# Editing a nanobody against a GIY-YIG nuclease

The target is a GIY-YIG nuclease family protein from a Gammaproteobacteria bacterium.

Target sequence: MDAGTVANTVNWGVHAFYVLSMEADWNDEPGVYIFAGIQADALWHAYYVGSTESFKARLQDHEHWLPACRLGASHVHALVVPLQAEREQIEQELIATYRPYLNTQPGWSAPVSTE

Starting nanobody, numbered sequentially: QVQLVESGGGLVQAGDSLRLSCAASGRTFGSLFIGWFRQALGKEREFVAVIEWNGDFTYYTDSVKGRFTISRDNAKNTVYLQMNSLKPEDTAVYYCARFVPLTSLDGSYLDDNTYWGQGTQVTVSS

Predicted structure:
């Protein structure tokens, strides 16, 4: 273990997400992603949570990225989650917990039921 | 062990400029955030500005936007806060900090990995 290196992760709930930029060289891995930014309280705030079978495919031109940036997003936080049921569960947990603005707009619906 | 040393504070008049420096020694700041906080007499410490050490991100609290600029010199392990158009309400002890921002539901924006400098006084007279 390299004591001089600090991992660039942040916990959302119990899950450690890597802090990346939208311009990262995204690969074909499946997972959960968060459009996030730091506000005046010096904390990360979530503006959108999503899941995908492929970061590379989904994040290339995401319709919520520019709206998230107008709200304050600056980074994409990502967690690889190979199993579909697990990434959908994590997505639902984070939306319920953090209530990102773009996931609570009229017309948005979760990919998995929230009943 | 990480040490942070602030310098550049002083007594100035409203409208003047100052540049604060935060020099780091010990372990380097990899993919971390370095920020400036300030604490006025009788008030809680408040966030001023942050810079991403290995990225292009900066962020400023509203009261300093357009007047303050945060920058870095990675070769010197130093972060700067250029403060222009200073106002009496900018009077405070200014601290630099190395930290990992937490999420909004963690109850605190600082954790055990936060390292603080000793602070430098900035006093702006009217």
């Amino acid at each position: 273990m390299d004591a001089g290196t600090v991992a660039n992760t942040v916990n959302w709930g119990v899950h450690a997400f890597y802090v990346l930029s939208m311009e990262a060289d995204w690969n074909d891995e499946p997972g959960v992603y968060i459009f996030a930014g730091i506000q005046a309280d010096a904390l990360w705030h979530a503006y959108y949570v999503g899941s995908t079978e492929s970061f590379k495919a989904r994040l290339q031109d995401h319709e919520h990225w520019l709206p998230a940036c107008r709200l304050g997003a600056s980074h994409v936080h990502a967690l690889v989650v190979p199993l579909q049921a697990e990434r959908e569960q994590i997505e639902q947990e984070l939306i319920a917990t953090y209530r990102p603005y773009l996931n609570t707009q009229p017309g948005w619906s979760a990919p998995v039921s929230t009943e | 062990q990480v040490q942070l040393v602030e310098s550049g504070g002083g007594l100035v008049q409203a409208g003047d400029s100052l540049r604060l420096s935060c020099a780091a020694s010990g372990r380097t700041f990899g993919s971390l955030f370095i920020g400036w906080f300030r604490q006025a007499l009788g008030k809680e410490r408040e966030f001023v500005a942050v810079i991403e050490w290995n990225g292009d991100f900066t962020y400023y609290t509203d009261s300093v936007k357009g007047r303050f600029t945060i920058s870095r010199d990675n070769a010197k392990n130093t972060v700067y806060l250029q403060m222009n158009s200073l106002k009496p309400e900018d009077t405070a002890v200014y601290y630099c900090a190395r930290f990992v921002p937490l999420t909004s539901l963690d109850g605190s924006y600082l954790d055990d990995n936060t390292y603080w400098g000793q602070g430098t006084q900035v006093t702006v007279s009217s």

All structures and binding effects described here are computed, not measured.

## The binder face around target Ile38

Does p.Arg27Phe/p.Phe57Tyr/p.Tyr59Gln/p.Thr103Met make the association less stable? In CDR1, Arg27 grazes target Gly4. In CDR2, Phe57 rests on target Ile38, Ser74 and His75, while Tyr59 lies against target Gln39 and Ala40, hydrogen-bonding to the latter's backbone. In CDR3, Thr103 meets target Trp12.

Yes, it is predicted to be far less stable. No reliable bound arrangement emerges, and no single edit can be blamed.

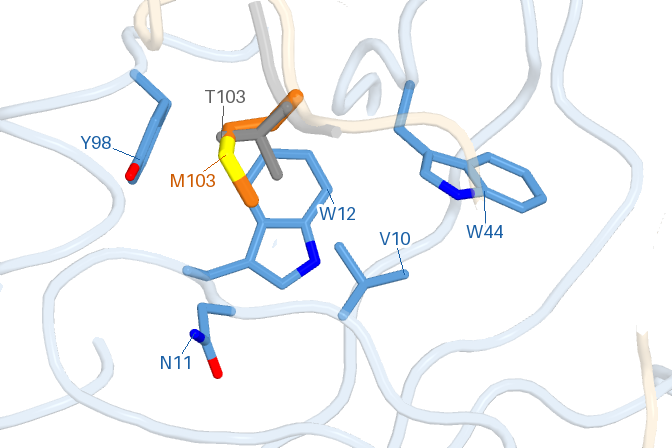
The p.Thr103Met edit near target Trp12 and Tyr98, with the old side chain gray, the new one orange and target residues blue. Throughout, dashed lines are the polar contacts of just the one model drawn; the text counts only contacts that most of the models share.

Does p.Phe33Val compromise recognition? This CDR1 ring sits against target Ile38 and Trp44.

Yes, predicted recognition suffers badly, and the binder's placement becomes uncertain. Valine is hydrophobic but probably too short to span both residues.

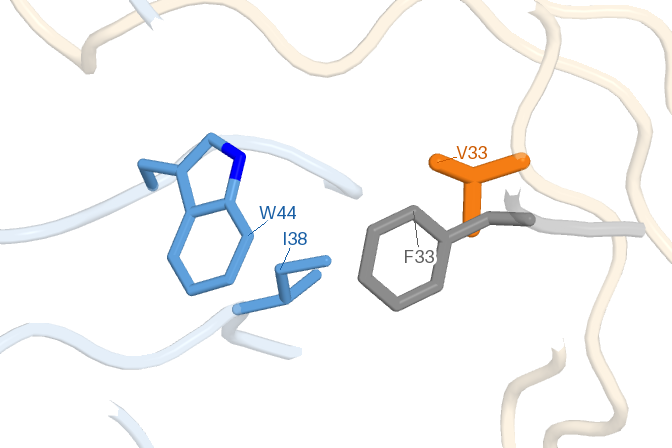
The p.Phe33Val edit beside target Ile38 and Trp44.

Does p.Leu32Ala/p.Phe33Gln lose or gain affinity? Leu32 has no lasting target contact, unlike its aromatic neighbor.

It loses much predicted affinity, with no dependable docking. A polar amide plausibly suits the greasy patch under Phe33 poorly, though the alanine may contribute.

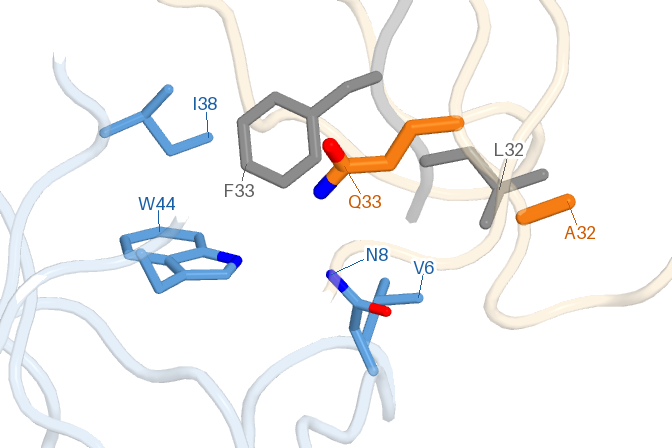
The p.Leu32Ala/p.Phe33Gln edits with target Asn8, Ile38 and Trp44.

Should p.Arg27Gly/p.Phe33Leu/p.Glu52Ser/p.Phe57Leu bind worse than the working design? Besides Arg27 and both rings on target Ile38, it replaces CDR2's Glu52, which hydrogen-bonds to target His75.

Yes, it is expected to bind far worse, and finds no convincing position. Removing two rings and a polar partner together probably strips too much from this face.

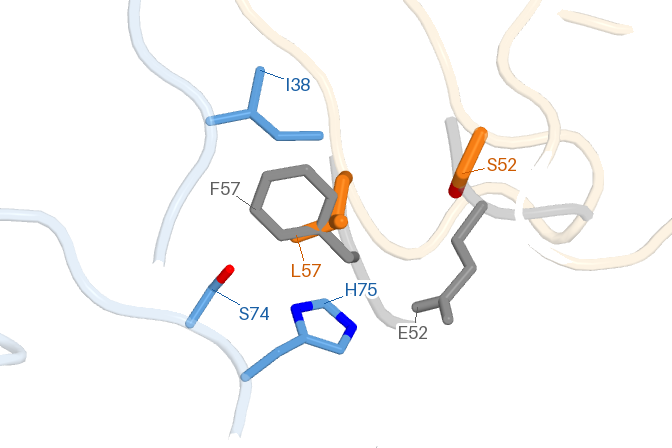
The p.Glu52Ser/p.Phe57Leu edits near target Ile38, Ser74 and His75.

Does p.Glu52His/p.Tyr59Val/p.Leu102Phe/p.Tyr109His raise, lower or preserve binding? Glu52 and Tyr59 supply the CDR2 hydrogen bonds. In CDR3, Leu102 pairs backbone to backbone with target Trp44, and Tyr109 makes no regular contact.

It sharply lowers predicted binding, leaving the complex unresolved. Valine cannot reproduce tyrosine's hydroxyl bond, but that is only one candidate cause.

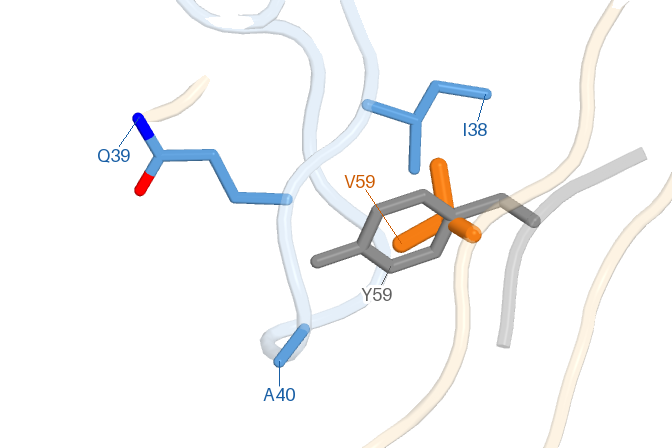
The p.Tyr59Val edit beside target Ile38, Gln39 and Ala40.

## CDR3 along target Trp44 and Tyr98

Does binding get worse or better with p.Val100Met/p.Thr103Met? Val100 only brushes target Thr9, and Thr103 leans on target Trp12.

Much worse, by prediction, with no trustworthy placement. The longer side chains may crowd the loop, although neither is tested alone.

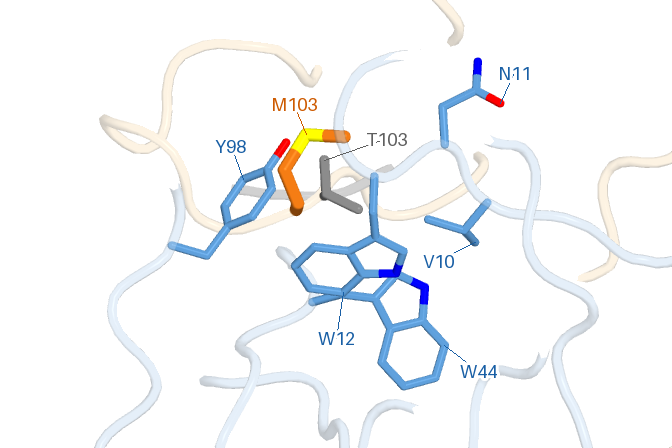
The p.Thr103Met edit among target Val10, Trp12 and Trp44.

Does p.Leu102Phe alone destabilize the association? The leucine holds target Trp44 through its main chain.

Yes, modelled stability falls steeply and the binder has no clear seat. Phenylalanine offers the same backbone atoms, so its bulky ring may keep them from lining up.

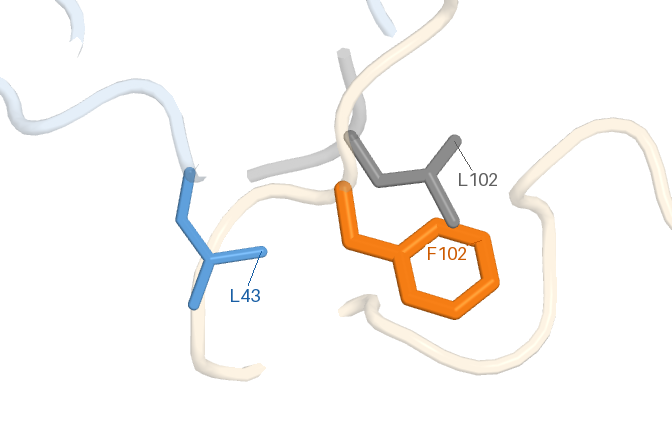
The p.Leu102Phe edit next to target Leu43.

Is recognition compromised by p.Thr103Pro/p.Tyr109Val? Thr103 contacts target Trp12, while Tyr109 has no consistent partner.

No, predicted recognition improves greatly, and this becomes the working design. Pro103 nestles against target Val10, Trp12 and Tyr98, whereas Val109 makes no stable contact. Binder Ser104 gains target Leu43, and binder Leu105 loses target Thr97. Proline likely stiffens the loop while filling a hydrophobic nook, though the two edits share the result.

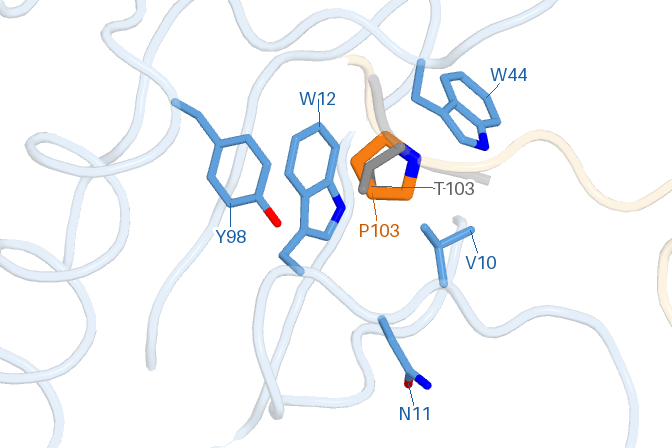
The p.Thr103Pro edit among target Val10, Trp12 and Tyr98.

Is affinity lost or gained with p.Gly30Asn/p.Leu32Pro/p.Ser104Tyr/p.Leu105Pro? Gly30 skims target Val6, and Leu32 lacks a partner. Ser104 touches target Leu43 and His45 and pairs with the backbone of target Trp44, while Leu105 rests on target Tyr98.

Predicted affinity is gained, and all four edits carry forward. Tyr104 and Pro105 keep their predecessors' partners, Pro32 reaches target Asn8, and Asn30 has no persistent contact. A broader surface at 104 and stiffer loops could both help.

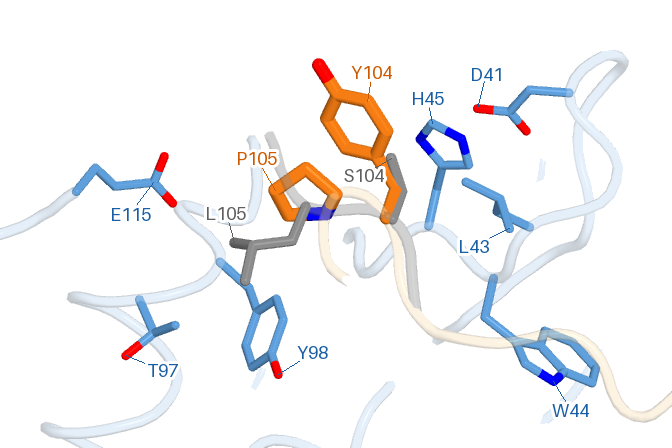
The p.Ser104Tyr/p.Leu105Pro edits near target Leu43, His45 and Tyr98.

Should p.Tyr104Leu/p.Asp106Ser bind worse than the working design? Tyr104 covers target Leu43 and His45, and CDR3's Asp106 both touches and hydrogen-bonds to target Tyr98.

Yes, far worse in the prediction. Leu104 retains the same partners, but Ser106 loses the tyrosine and merely grazes target Leu43. The missing bond may matter, as may the missing ring.

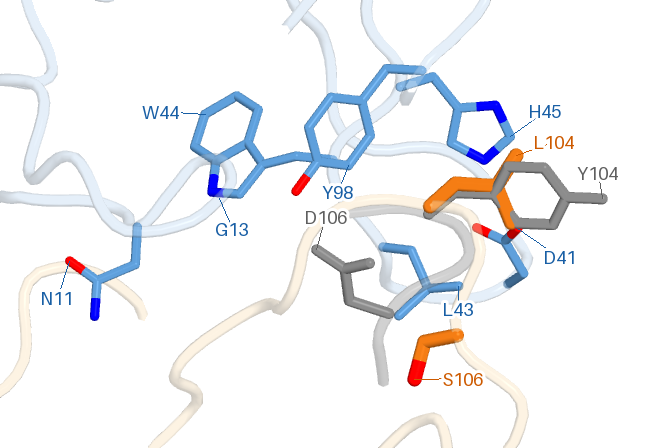
The p.Tyr104Leu/p.Asp106Ser edits near target Leu43, His45 and Tyr98.

Does p.Pro32Tyr/p.Pro103Thr raise, lower or preserve binding? Pro32 meets target Asn8, and Pro103 meets target Val10, Trp12 and Tyr98.

It lowers computed binding. Tyr32 finds no partner, and Thr103 keeps only target Trp12. Binder Pro101 also loses its backbone bond to target Trp44, and binder Asp106 releases target Tyr98, suggesting that Pro103 organizes the surrounding loop.

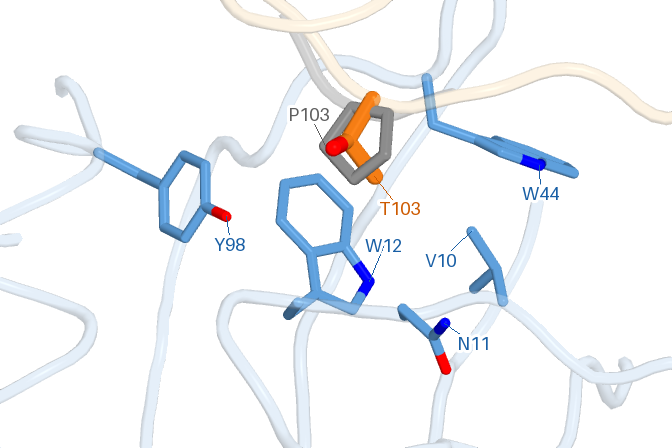
The p.Pro103Thr edit among target Val10, Trp12 and Tyr98.

Is binding worse or better with p.Tyr104Leu alone? The ring lies across target Leu43 and His45.

Most likely much worse, the prediction says. Leucine keeps those neighbors and the backbone bond to target Trp44, while binder Tyr59 loses its bond to target Ala40. The local contacts do not explain the drop, but a flat ring may fit better than a branched chain.

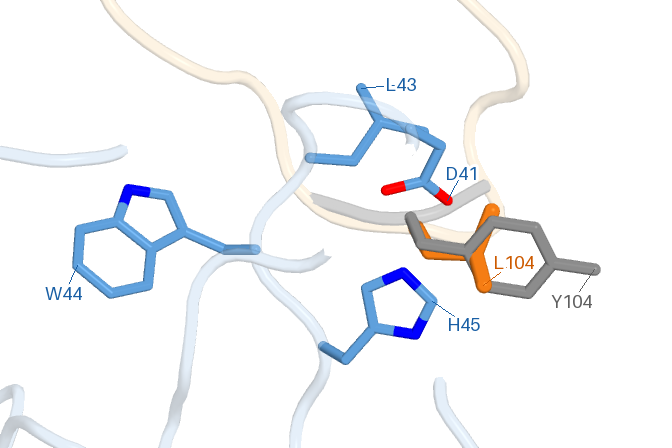
The p.Tyr104Leu edit beside target Leu43, Trp44 and His45.

Does p.Leu102Gly/p.Pro103Thr/p.Tyr104Ser/p.Pro105Ser make the association less stable? This stretch pairs with the backbone of target Trp44, lays Tyr104 on target Leu43 and His45, and sets both prolines against target Tyr98.

Yes, predicted stability declines. Gly102 keeps its backbone bond and Ser105 adds a hydrogen bond to target Tyr98, but Thr103 holds only target Trp12 and Ser104 makes only glancing contact. Binder Pro101 and Asp106 lose their hydrogen bonds too. The loop is probably too flexible.

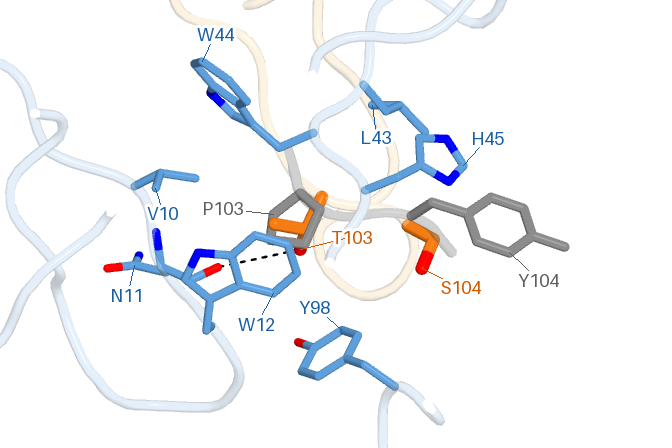
The p.Pro103Thr/p.Tyr104Ser edits near target Trp12, Trp44 and His45.

## The aromatic contacts and the flanks of CDR3

Does p.Phe57Tyr compromise recognition? The ring lies on target Ile38, Ser74 and His75.

No, predicted recognition is about the same, and the working design stays. Tyrosine keeps these partners, although binder Asp106 loses its close packing with target Tyr98. The hydroxyl seems tolerated without adding anything.

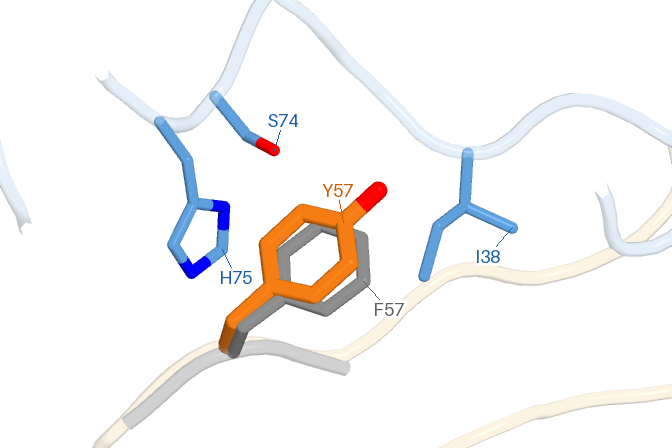
The p.Phe57Tyr edit beside target Ile38, Ser74 and His75.

Does p.Tyr104Ser/p.Gly107Pro lose or gain affinity? Tyr104 covers target Leu43 and His45, and Gly107 lightly touches that leucine.

It loses predicted affinity. Ser104 keeps the same partners, Pro107 has none, and binder Asp106 lets go of target Tyr98. Serine offers less surface, and proline may bend the loop unfavorably here.

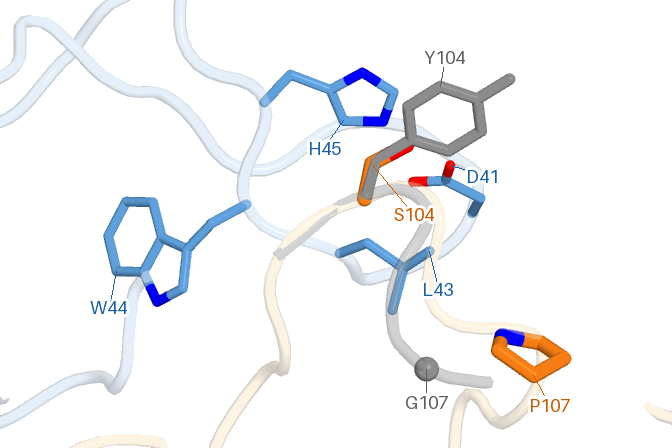
The p.Tyr104Ser/p.Gly107Pro edits near target Leu43 and His45.

Should p.Arg27Lys/p.Tyr104Phe bind worse than the working design? Arg27 now has no regular partner, while Tyr104 still spans target Leu43 and His45.

No, it is expected to bind about as well, and is not adopted. Lys27 also lacks a partner, and Phe104 preserves the contacts, implying that the ring matters more than the hydroxyl.

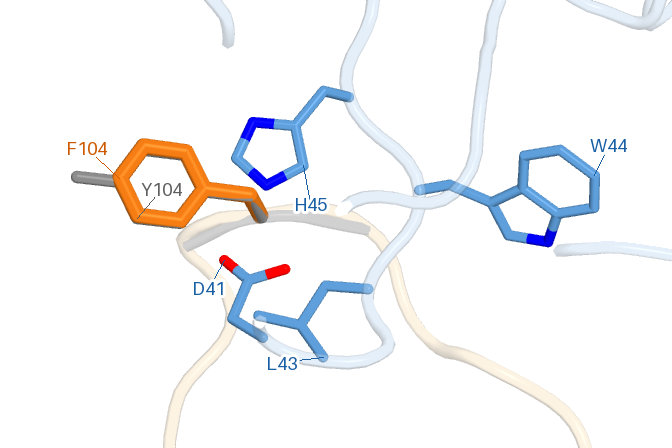
The p.Tyr104Phe edit beside target Leu43, Trp44 and His45.

Does p.Phe33Met/p.Tyr104Val raise, lower or preserve binding? Phe33 bridges target Ile38 and Trp44, and Tyr104 rests on target Leu43 and His45.

It greatly lowers modelled binding. Met33 keeps only target Trp44, while Val104 retains its neighbors. Both edits remove rings, and either could be costly.

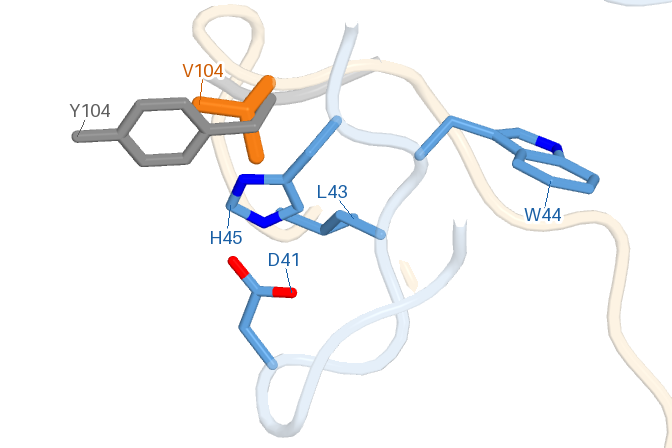
The p.Tyr104Val edit beside target Leu43, Trp44 and His45.

Does binding get worse or better with p.Val100Gln? The valine makes only faint contact with target Thr9.

Much better, by prediction, and the edit is kept. Gln100 hydrogen-bonds to target Asn8, Trp44 and the backbone of Thr9, and lies against target Val10. Binder Thr28 also gains hydrogen bonds to target Gly4, Thr5 and Val6. The amide probably satisfies polar groups that valine or methionine cannot, helping the target's N-terminal segment settle against CDR1.

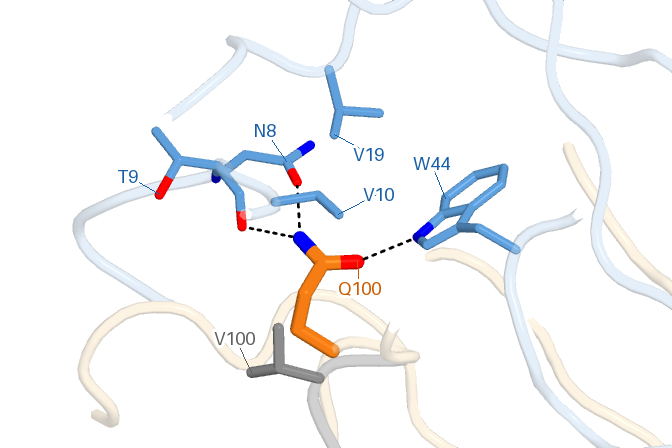
The p.Val100Gln edit among target Asn8, Thr9, Val10 and Trp44.

## The whole interface

The best design carries p.Gly30Asn/p.Leu32Pro/p.Val100Gln/p.Thr103Pro/p.Ser104Tyr/p.Leu105Pro/p.Tyr109Val and is predicted to bind far better than the start, with a confidently modelled interface.

Final sequence: QVQLVESGGGLVQAGDSLRLSCAASGRTFNSPFIGWFRQALGKEREFVAVIEWNGDFTYYTDSVKGRFTISRDNAKNTVYLQMNSLKPEDTAVYYCARFQPLPYPDGSVLDDNTYWGQGTQVTVSS

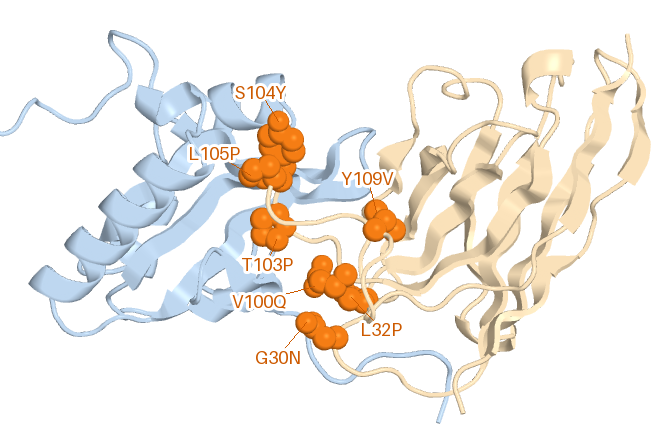
The final complex, with the target pale blue, the binder pale orange and side chains that differ from the start as orange spheres.

The predictions favor a firm CDR3 whose backbone pairs with target Trp44 at binder positions 102 and 104. They favor glutamine at 100, proline at 103 against target Val10, Trp12 and Tyr98, and an aromatic ring at 104 over target Leu43 and His45. Binder Pro105 and Asp106 complete the hold on target Tyr98, though neither is tested alone.

Around target Ile38, the favored designs keep binder Phe33 and a ring at 57, with binder Glu52 and Tyr59 as hydrogen-bond partners. In the final model, binder Phe37, Phe47 and Val109 cover target Ala42, while binder Thr28 and Asn30 bond to the target's N-terminal segment.

The predictions argue against replacing the ring at 33, adding one at 102, putting a branched aliphatic residue at 104, or loosening CDR3 by removing its prolines.